Mutating a minibinder against a clan AA aspartic protease

The target is a clan AA aspartic protease from Methylococcales.

Target sequence: MKFKRTRLNQYLVLCLLMFNHNCLADEVALIDRNGVYMTPITLNDSIVVTGILDTGASEMFIPFNVIASLIQTGAITTKDILTEGVYTLADGTTKSRERVNIAKIMIGNTTFNNISAIVGANNSNVLIGQSLLKNINYSIDNKKKLLITSMTDEILSTN

Starting binder sequence: MSLKEEVVEFFLELLEKFKEDPSSKGSLAPNVENFIESLKSNGKISEEELAGYKRLLLKLVAIFFENGDIEEIIEEIKEKLEE

Predicted complex (target, then binder):
């Protein structure tokens, strides 16, 4: 009886610790190239690319050759090829852009699921844009060259 | 030759190339991009149409690697050309 109460309390504490362990805060090292911050990201556990952190971009951008490689490995299939998106440029003009779903993107220790990306020109830069960044609270420590992240309340409630 | 016929011929040539030499799959991205850029340069597609063609070509390539129904996507490409 006393022994059972002690074990139950230990399980409750362990469950609470496991639950609080899912409060995701992370520090991601940034490569500074003359004021352009870059970091490696992993796409669908398949391809690692270096992306430019671009808080001004509305979407992730992934170049055509990377998307083609993901298709060739089976990481992207026909179900991941989305309808075109209408995209407004800074000058107010609109363009239709082909889009894909990326089932999994990893940055540091943080995983993002089902992120849409615009297919960029062949061999263009990967842009880490708002379709990904809107899912986290983040700040940039310019002195330490860090992207500091924590998950939003919505994501924490669904985990 | 119509735009529809050019797109269909390009894909059929690409499919034949991969059937004869499967190791040539690494040339996929440059071949598709070069073809799309040639259509754009020749004034055969507008910028508004470009994303639609890239999407259909990506679907065609994905079906090829999935061993899916290539004829279905070829018909979709033909329909897009008539819009």
């Amino acid at each position: 009886m006393k022994f059972k109460r002690t074990r139950l309390n230990q399980y409750l504490v362990l469950c609470l610790l496991m639950f609080n362990h899912n409060c995701l805060a992370d520090e991601v090292a940034l490569i500074d190239r003359n004021g352009v911050y870059m970091t490696p990201i992993t796409l669908n556990d398949s391809i690692v690319v270096t992306g430019i952190l671009d808080t001004g971009a509305s979407e992730m951008f992934i170049p055509f050759n990377v998307i083609a490689s993901l298709i060739q490995t089976g990481a992207i299939t026909t179900k991941d090829i989305l309808t075109e998106g209408v995209y407004t440029l800074a000058d107010g003009t609109t363009k239709s852009r082909e889009r894909v779903n990326i089932a999994k993107i990893m940055i540091g220790n943080t995983t993002f699921n089902n992120i849409s990306a615009i297919v960029g020109a062949n061999n263009s830069n990967v842009l880490i844009g708002q379709s990904l960044l809107k899912n986290i609270n983040y700040s940039i420590d310019n002195k330490k060259k860090l992207l500091i992240t924590s998950m939003t309340d919505e994501i924490l409630s669904t985990n | 030759m119509s735009l529809k016929e050019e797109v269909v011929e390009f894909f059929l040539e690409l499919l034949e190339k991969f059937k004869e030499d499967p190791s040539s799959k690494g040339s996929l991205a440059p071949n598709v991009e070069n073809f799309i850029e040639s259509l754009k340069s020749n004034g055969k597609i507008s910028e508004e149409e470009l994303a639609g063609y890239k999407r259909l070509l990506l679907k065609l390539v994905a079906i090829f690697f999935e061993n899916g129904d290539i004829e279905e996507i070829i018909e979709e490409i033909k329909e897009k050309l008539e819009e």

Every structure here is a computed model, so read each effect on binding as a prediction rather than a measurement.

Problem: In the binder's third helix, Ala51 rests against target Ser96 and Arg97, while Glu66 touches target Thr77 and hydrogen-bonds to Thr78. After mutating alanine 51 to leucine and glutamate 66 to isoleucine, does the binder bind more or less avidly?

Solution: Far less avidly, the prediction says, so the starting design remains the parent. No reliable bound arrangement emerges. Isoleucine cannot make glutamate's hydrogen bonds and leucine may crowd its neighbors, so either could be responsible.

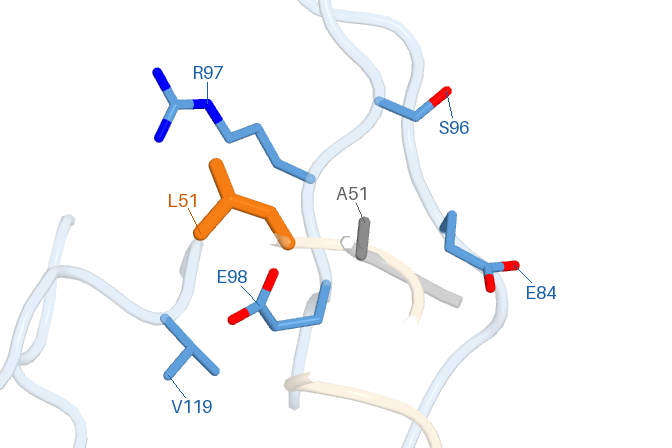
Alanine 51 to leucine, overlaid on the parent's pose near target Ser96 and Arg97, with the old side chain gray, the new one orange and target residues blue. Each close-up shows one of several predicted models, with close polar atoms joined by dashes; only those that persist from model to model count as bonds in the text.

Problem: Binder Glu66 hydrogen-bonds to both the backbone and side chain of target Thr78. True or false: glutamate 66 to arginine, alone, weakens binding.

Solution: True, predicted binding weakens, and the parent stays. The candidate's placement is uncertain, but arginine, a hydrogen-bond donor, probably cannot replace an acceptor at this target loop.

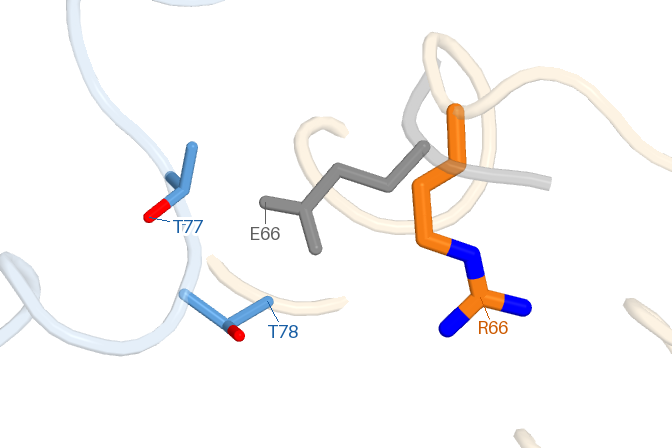
Glutamate 66 to arginine, beside target Thr77 and Thr78.

Problem: A candidate changes lysine 54 to valine, arginine 55 to proline and glutamate 66 to serine, all in the third helix. Lys54 forms a salt bridge with target Glu98, Arg55 hydrogen-bonds to the backbone of target Leu82, and Glu66 holds target Thr78. Is it worse at binding than the parent?

Solution: Yes, it is predicted to be far worse and is dropped. It finds no convincing fit, plausibly because it removes polar anchors and puts proline inside a helix.

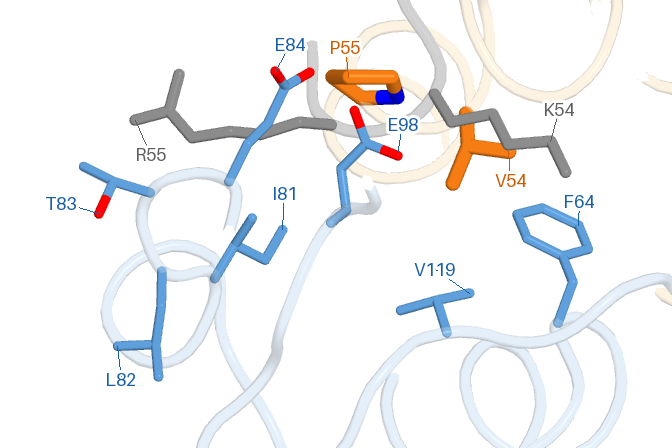
Arginine 55 to proline and lysine 54 to valine, near target Leu82, Thr83 and Glu98.

Problem: On the same helix, Glu47 pairs with target Lys95, Ala51 meets target Ser96 and Arg97, and Arg55 lies against target Leu82 and Thr83. After glutamate 47 to aspartate, alanine 51 to lysine and arginine 55 to lysine, how well does this binder bind?

Solution: Much less well, by prediction, with no dependable pose, so the parent stands. The shorter side chains at 47 and 55 may miss their partners, and Lys51 may repel target Arg97.

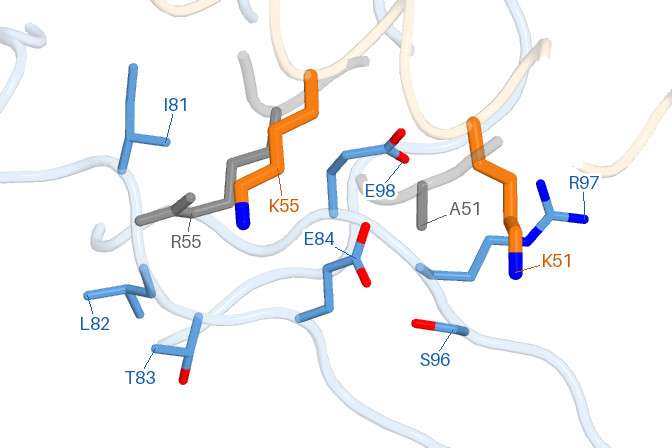
Arginine 55 to lysine and alanine 51 to lysine, near target Leu82, Ser96 and Arg97.

Problem: Binder Leu28, in the second helix, grazes target Gln72. In the third, Val61 grazes target Ile71 and Glu66 bonds to target Thr78. Suppose we change leucine 28 to valine, valine 61 to alanine and glutamate 66 to aspartate. Is that an upgrade for binding?

Solution: No, it is a large predicted downgrade and is discarded. The model cannot place it securely. Aspartate may be too short to reach target Thr78, though all three side chains shrink and none is tested separately here.

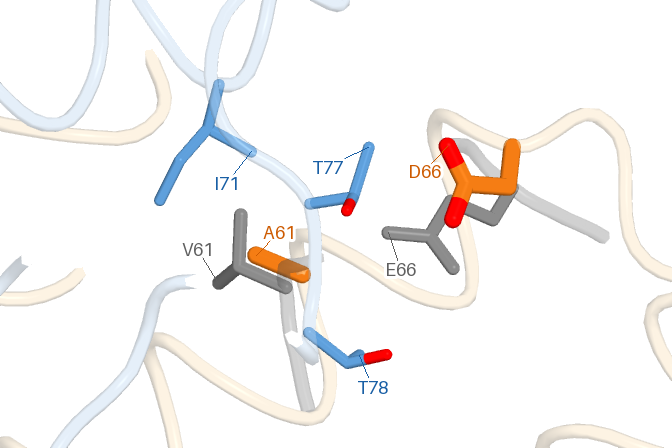
Glutamate 66 to aspartate and valine 61 to alanine, with target Ile71, Thr77 and Thr78.

Problem: Binder Glu47 pairs with target Lys95, while binder Ala62 and Glu66 both meet target Thr78. Glutamate 47 to arginine, alanine 62 to glutamate and glutamate 66 to leucine: keep or toss?

Solution: Toss; computed binding worsens sharply, leaving no trustworthy pose. Possible causes are charge repulsion at 47, crowding at 62 and lost hydrogen bonds at 66.

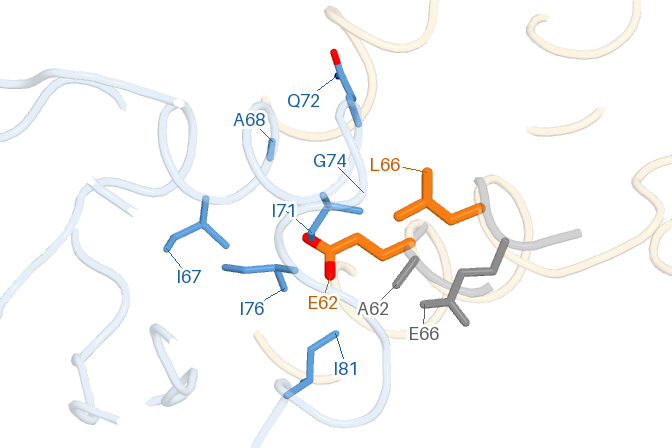
Glutamate 66 to leucine and alanine 62 to glutamate, overlaid on the parent's pose near target Ile71, Ile76 and Ile81.

Problem: Lys40, in the binder's second helix, has no lasting contact with the target. After lysine 40 to glutamate, does the binder bind more or less avidly?

Solution: More avidly in the model, and this candidate becomes the parent. Glu40 makes no steady contact either. Binder Ile36 replaces Ala29 against target Phe64, and binder Glu47 packs against target Lys95, but these shifts do not clearly explain the gain.

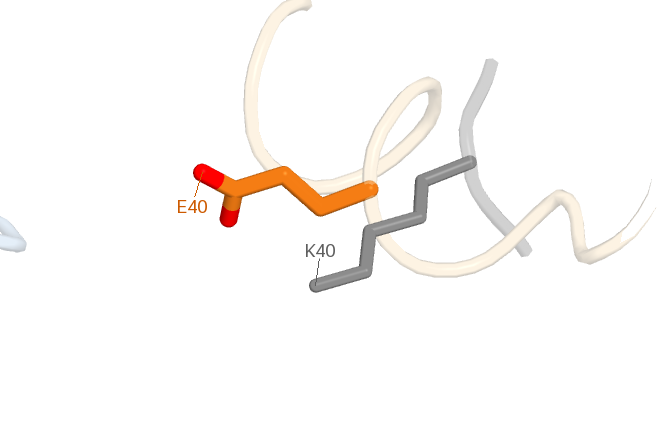
Lysine 40 to glutamate, with no target residue near enough to draw.

Problem: Binder Glu40 stays clear of the target, and Val61 only brushes target Ile71. True or false: glutamate 40 to lysine with valine 61 to alanine makes a weaker binder.

Solution: False, it is predicted to be stronger and becomes the parent. Ala61 still brushes target Ile71. Binder Lys25 gains a backbone hydrogen bond to target Gln72 and binder Ala29 meets target Phe64 and Asn65, while binder Ile36, Lys59 and Glu66 lose some packing. With Lys40 restored, Ala61 is the only difference from the start, and perhaps helps by letting the helices settle differently.

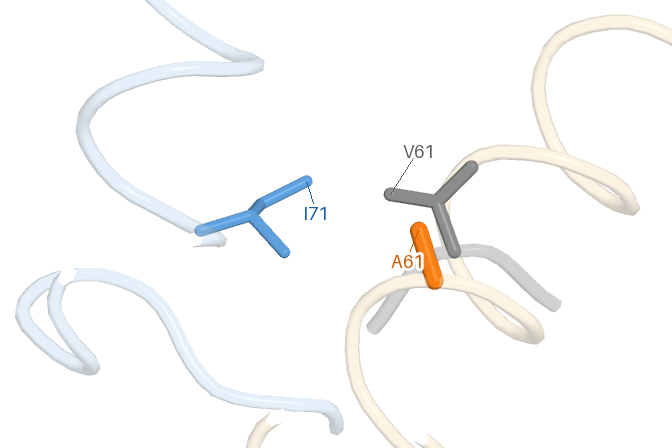
Valine 61 to alanine, beside target Ile71.

Problem: Binder Leu28 now lies against target Ala68 and Gln72, Lys54 against target Glu98, and Leu58 against target Phe64 and Ile71. Is a candidate with leucine 28 to glutamate, lysine 54 to tyrosine and leucine 58 to isoleucine worse at binding than the parent?

Solution: Yes, far worse by prediction, and the parent is retained. No clear binding mode appears. Adding charge at 28, removing it opposite target Glu98 or reshaping the hydrophobic contact at 58 could each hurt.

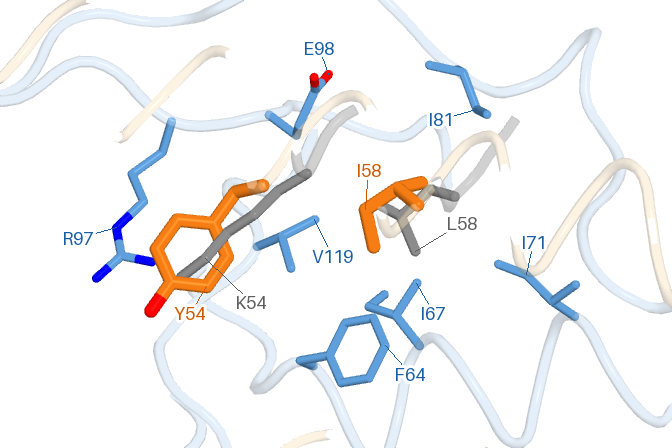
Leucine 58 to isoleucine and lysine 54 to tyrosine, near target Phe64, Ile71 and Glu98.

Problem: In the binder's second helix, Glu33 touches target Phe64 and Asn122, while Ile36 and Lys40 have no steady target partner. After glutamate 33 to valine, isoleucine 36 to valine and lysine 40 to glutamate, how well does this binder bind?

Solution: It is expected to bind far better, and all three mutations carry forward. Both valines pack against target Phe64. Val33 also touches target Asn65 and makes a backbone hydrogen bond to target Asn122. Glu40 reaches target Ala121 and Asn122, bonding to the latter's backbone. Binder Gly26 and Ala29 take over from Lys25 in bonding to target Gln72. Compact nonpolar groups probably suit the aromatic ring while glutamate secures the loop, but the credit belongs to the set.

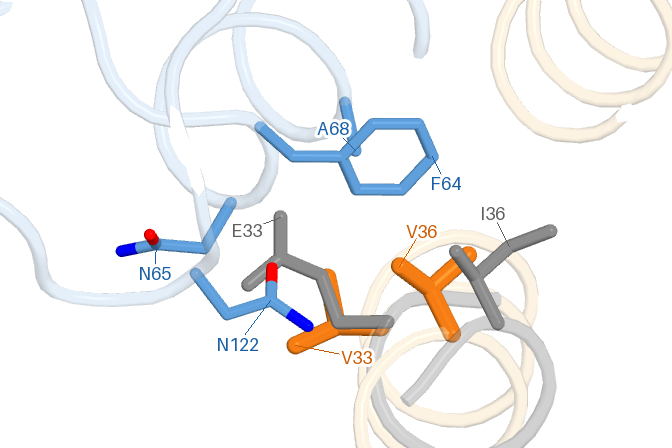
Glutamate 33 to valine and isoleucine 36 to valine, with the earlier binder overlaid on the candidate's pose near target Phe64, Asn65 and Asn122.

Problem: In the binder's third helix, Lys59 skims target Thr78 and Ile81, and Ala61 skims target Ile71. Suppose we change lysine 59 to glutamate and alanine 61 to proline. Is that an upgrade?

Solution: No, it is a predicted downgrade, and neither mutation is kept. Glu59 packs against target Ile81 and Pro61 still skims target Ile71, but binder Lys54 loses its salt bridge to target Glu98. Proline may distort the helix that carries it.

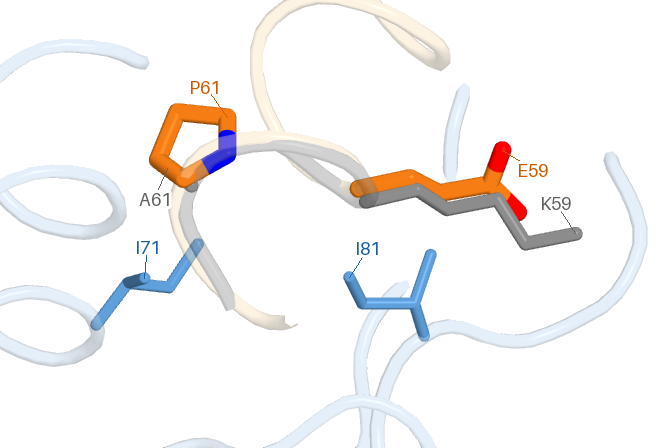
Lysine 59 to glutamate and alanine 61 to proline, with target Ile71 and Ile81.

Problem: Binder Leu58 nestles among target Phe64, Ile67 and Ile71, Lys59 grazes target Thr78 and Ile81, and Phe65 covers target Ile71 and Gln72. Leucine 58 to glutamine, lysine 59 to arginine and phenylalanine 65 to tyrosine: keep or toss?

Solution: Toss; modeled binding falls steeply and the pose becomes uncertain. Polar glutamine in a hydrophobic patch is a likely cause, although the other mutations may contribute.

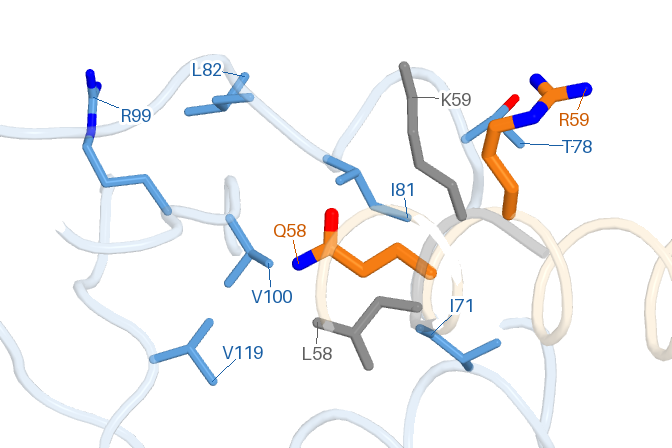
Leucine 58 to glutamine and lysine 59 to arginine, overlaid on the parent's pose near target Ile71, Thr78 and Ile81.

Problem: Binder Phe11, in the first helix, and Leu57, in the third, lack steady target contacts, while Ile63 brushes target Thr78. After phenylalanine 11 to glutamine, leucine 57 to phenylalanine and isoleucine 63 to valine, is binding more or less avid?

Solution: Far less avid in the prediction, so the parent stays. Phe57 grazes target Phe64, Val63 still brushes target Thr78, and binder Phe65 loses its packing against target Ile71. These small changes hardly explain the loss, so the binder's own core may be disturbed.

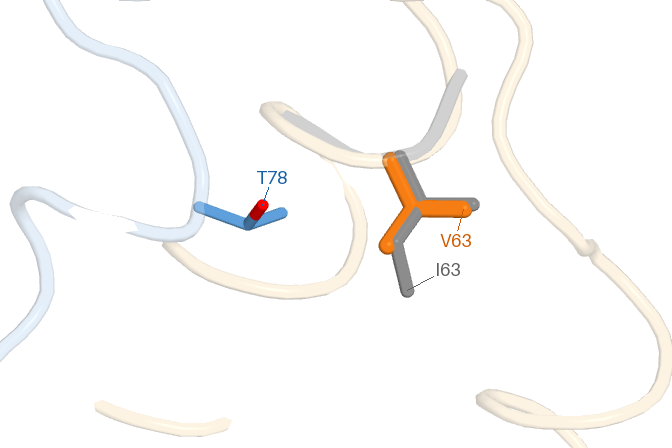
Isoleucine 63 to valine, beside target Thr78.

Problem: Binder Ile63 lightly touches target Thr78, and Glu75, in the binder's fourth helix, has no regular target contact. True or false: isoleucine 63 to valine with glutamate 75 to lysine weakens binding.

Solution: False; predicted binding barely shifts, and the parent is unchanged. Contacts stay the same too. Val63 seems tolerated, which points to Gln11, Phe57 or both in the previous candidate's loss.

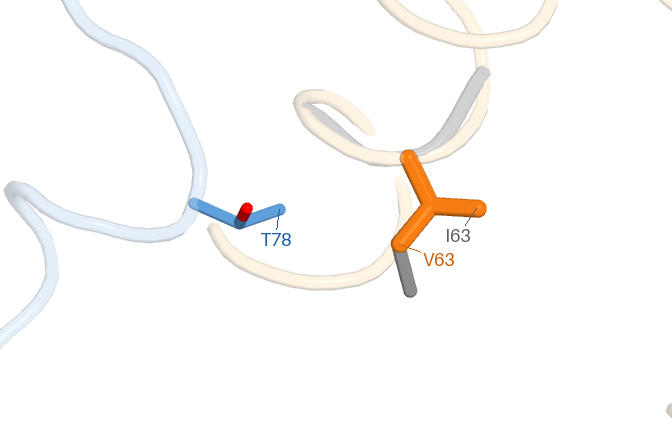
Isoleucine 63 to valine, with target Thr78 alongside.

Problem: Phe18, in the binder's first helix, has no steady target partner, Ser27 in the second grazes target Gln72, and Ala61 grazes target Ile71. Is a candidate with phenylalanine 18 to tyrosine, serine 27 to glutamate and alanine 61 to isoleucine worse at binding than the parent?

Solution: No, it is predicted to be better and is kept. Ile61 packs against target Ala68 and Ile71, whereas Tyr18 and Glu27 make no lasting contact. Binder Ala62 and Ile63 gain packing against target Ile71 and Thr78 respectively, and Glu40 adds a hydrogen bond to target Asn122, although the backbone bonds to target Gln72 disappear. Isoleucine plausibly fills hydrophobic space, but its effect is not isolated.

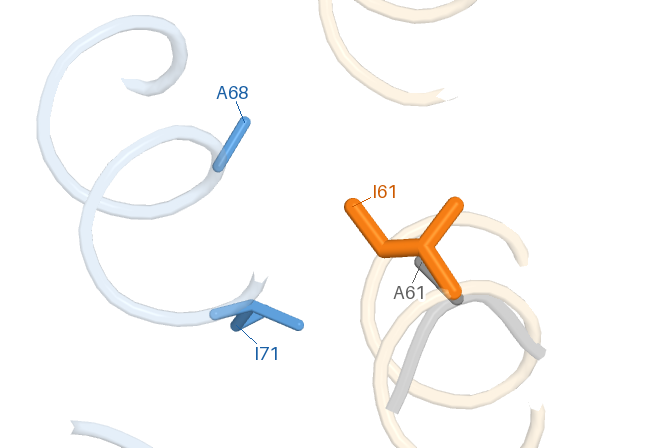
Alanine 61 to isoleucine, near target Ala68 and Ile71.

This candidate is the best overall, with far better predicted binding than the start. It carries the new residues Tyr18, Glu27, Val33, Val36, Glu40 and Ile61.

Final binder sequence: MSLKEEVVEFFLELLEKYKEDPSSKGELAPNVVNFVESLESNGKISEEELAGYKRLLLKLIAIFFENGDIEEIIEEIKEKLEE

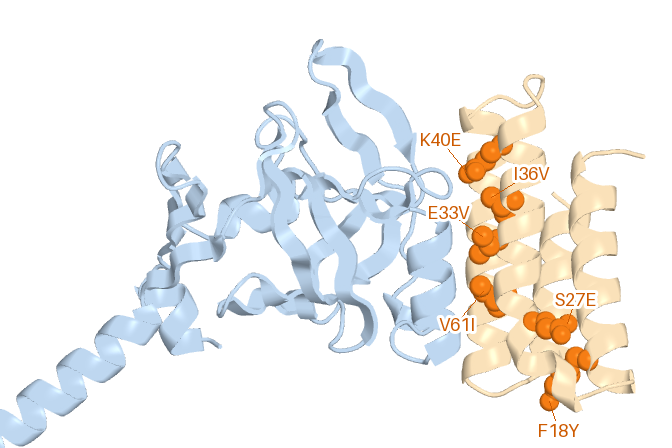
The whole final complex, with the target pale blue, the binder pale orange and side chains that differ from the start as orange spheres.

The predictions favor a nonpolar face against the target's helix: valines at binder positions 32, 33 and 36 around target Phe64, leucine at 58 among target Phe64, Ile67, Ile71 and Val119, and a small Ala62 and aromatic Phe65 farther along. Binder position 61 may depend on its surroundings, since alanine improves on valine in the starting design, yet isoleucine appears in the best one.

Around that face they favor polar anchors: glutamate at 40 for target Asn122, glutamate at 47 for target Lys95 and Arg97, lysine at 54 for target Glu98, arginine at 55 for the backbone of target Leu82, and glutamate at 66 for target Thr78. Every candidate that replaces Glu66 is predicted to bind worse. On evidence from combined mutations only, the predictions also discourage proline in the binder's third helix, bulk at 51 or 62, a polar residue at 58 and disturbance of the likely core positions 11 and 57.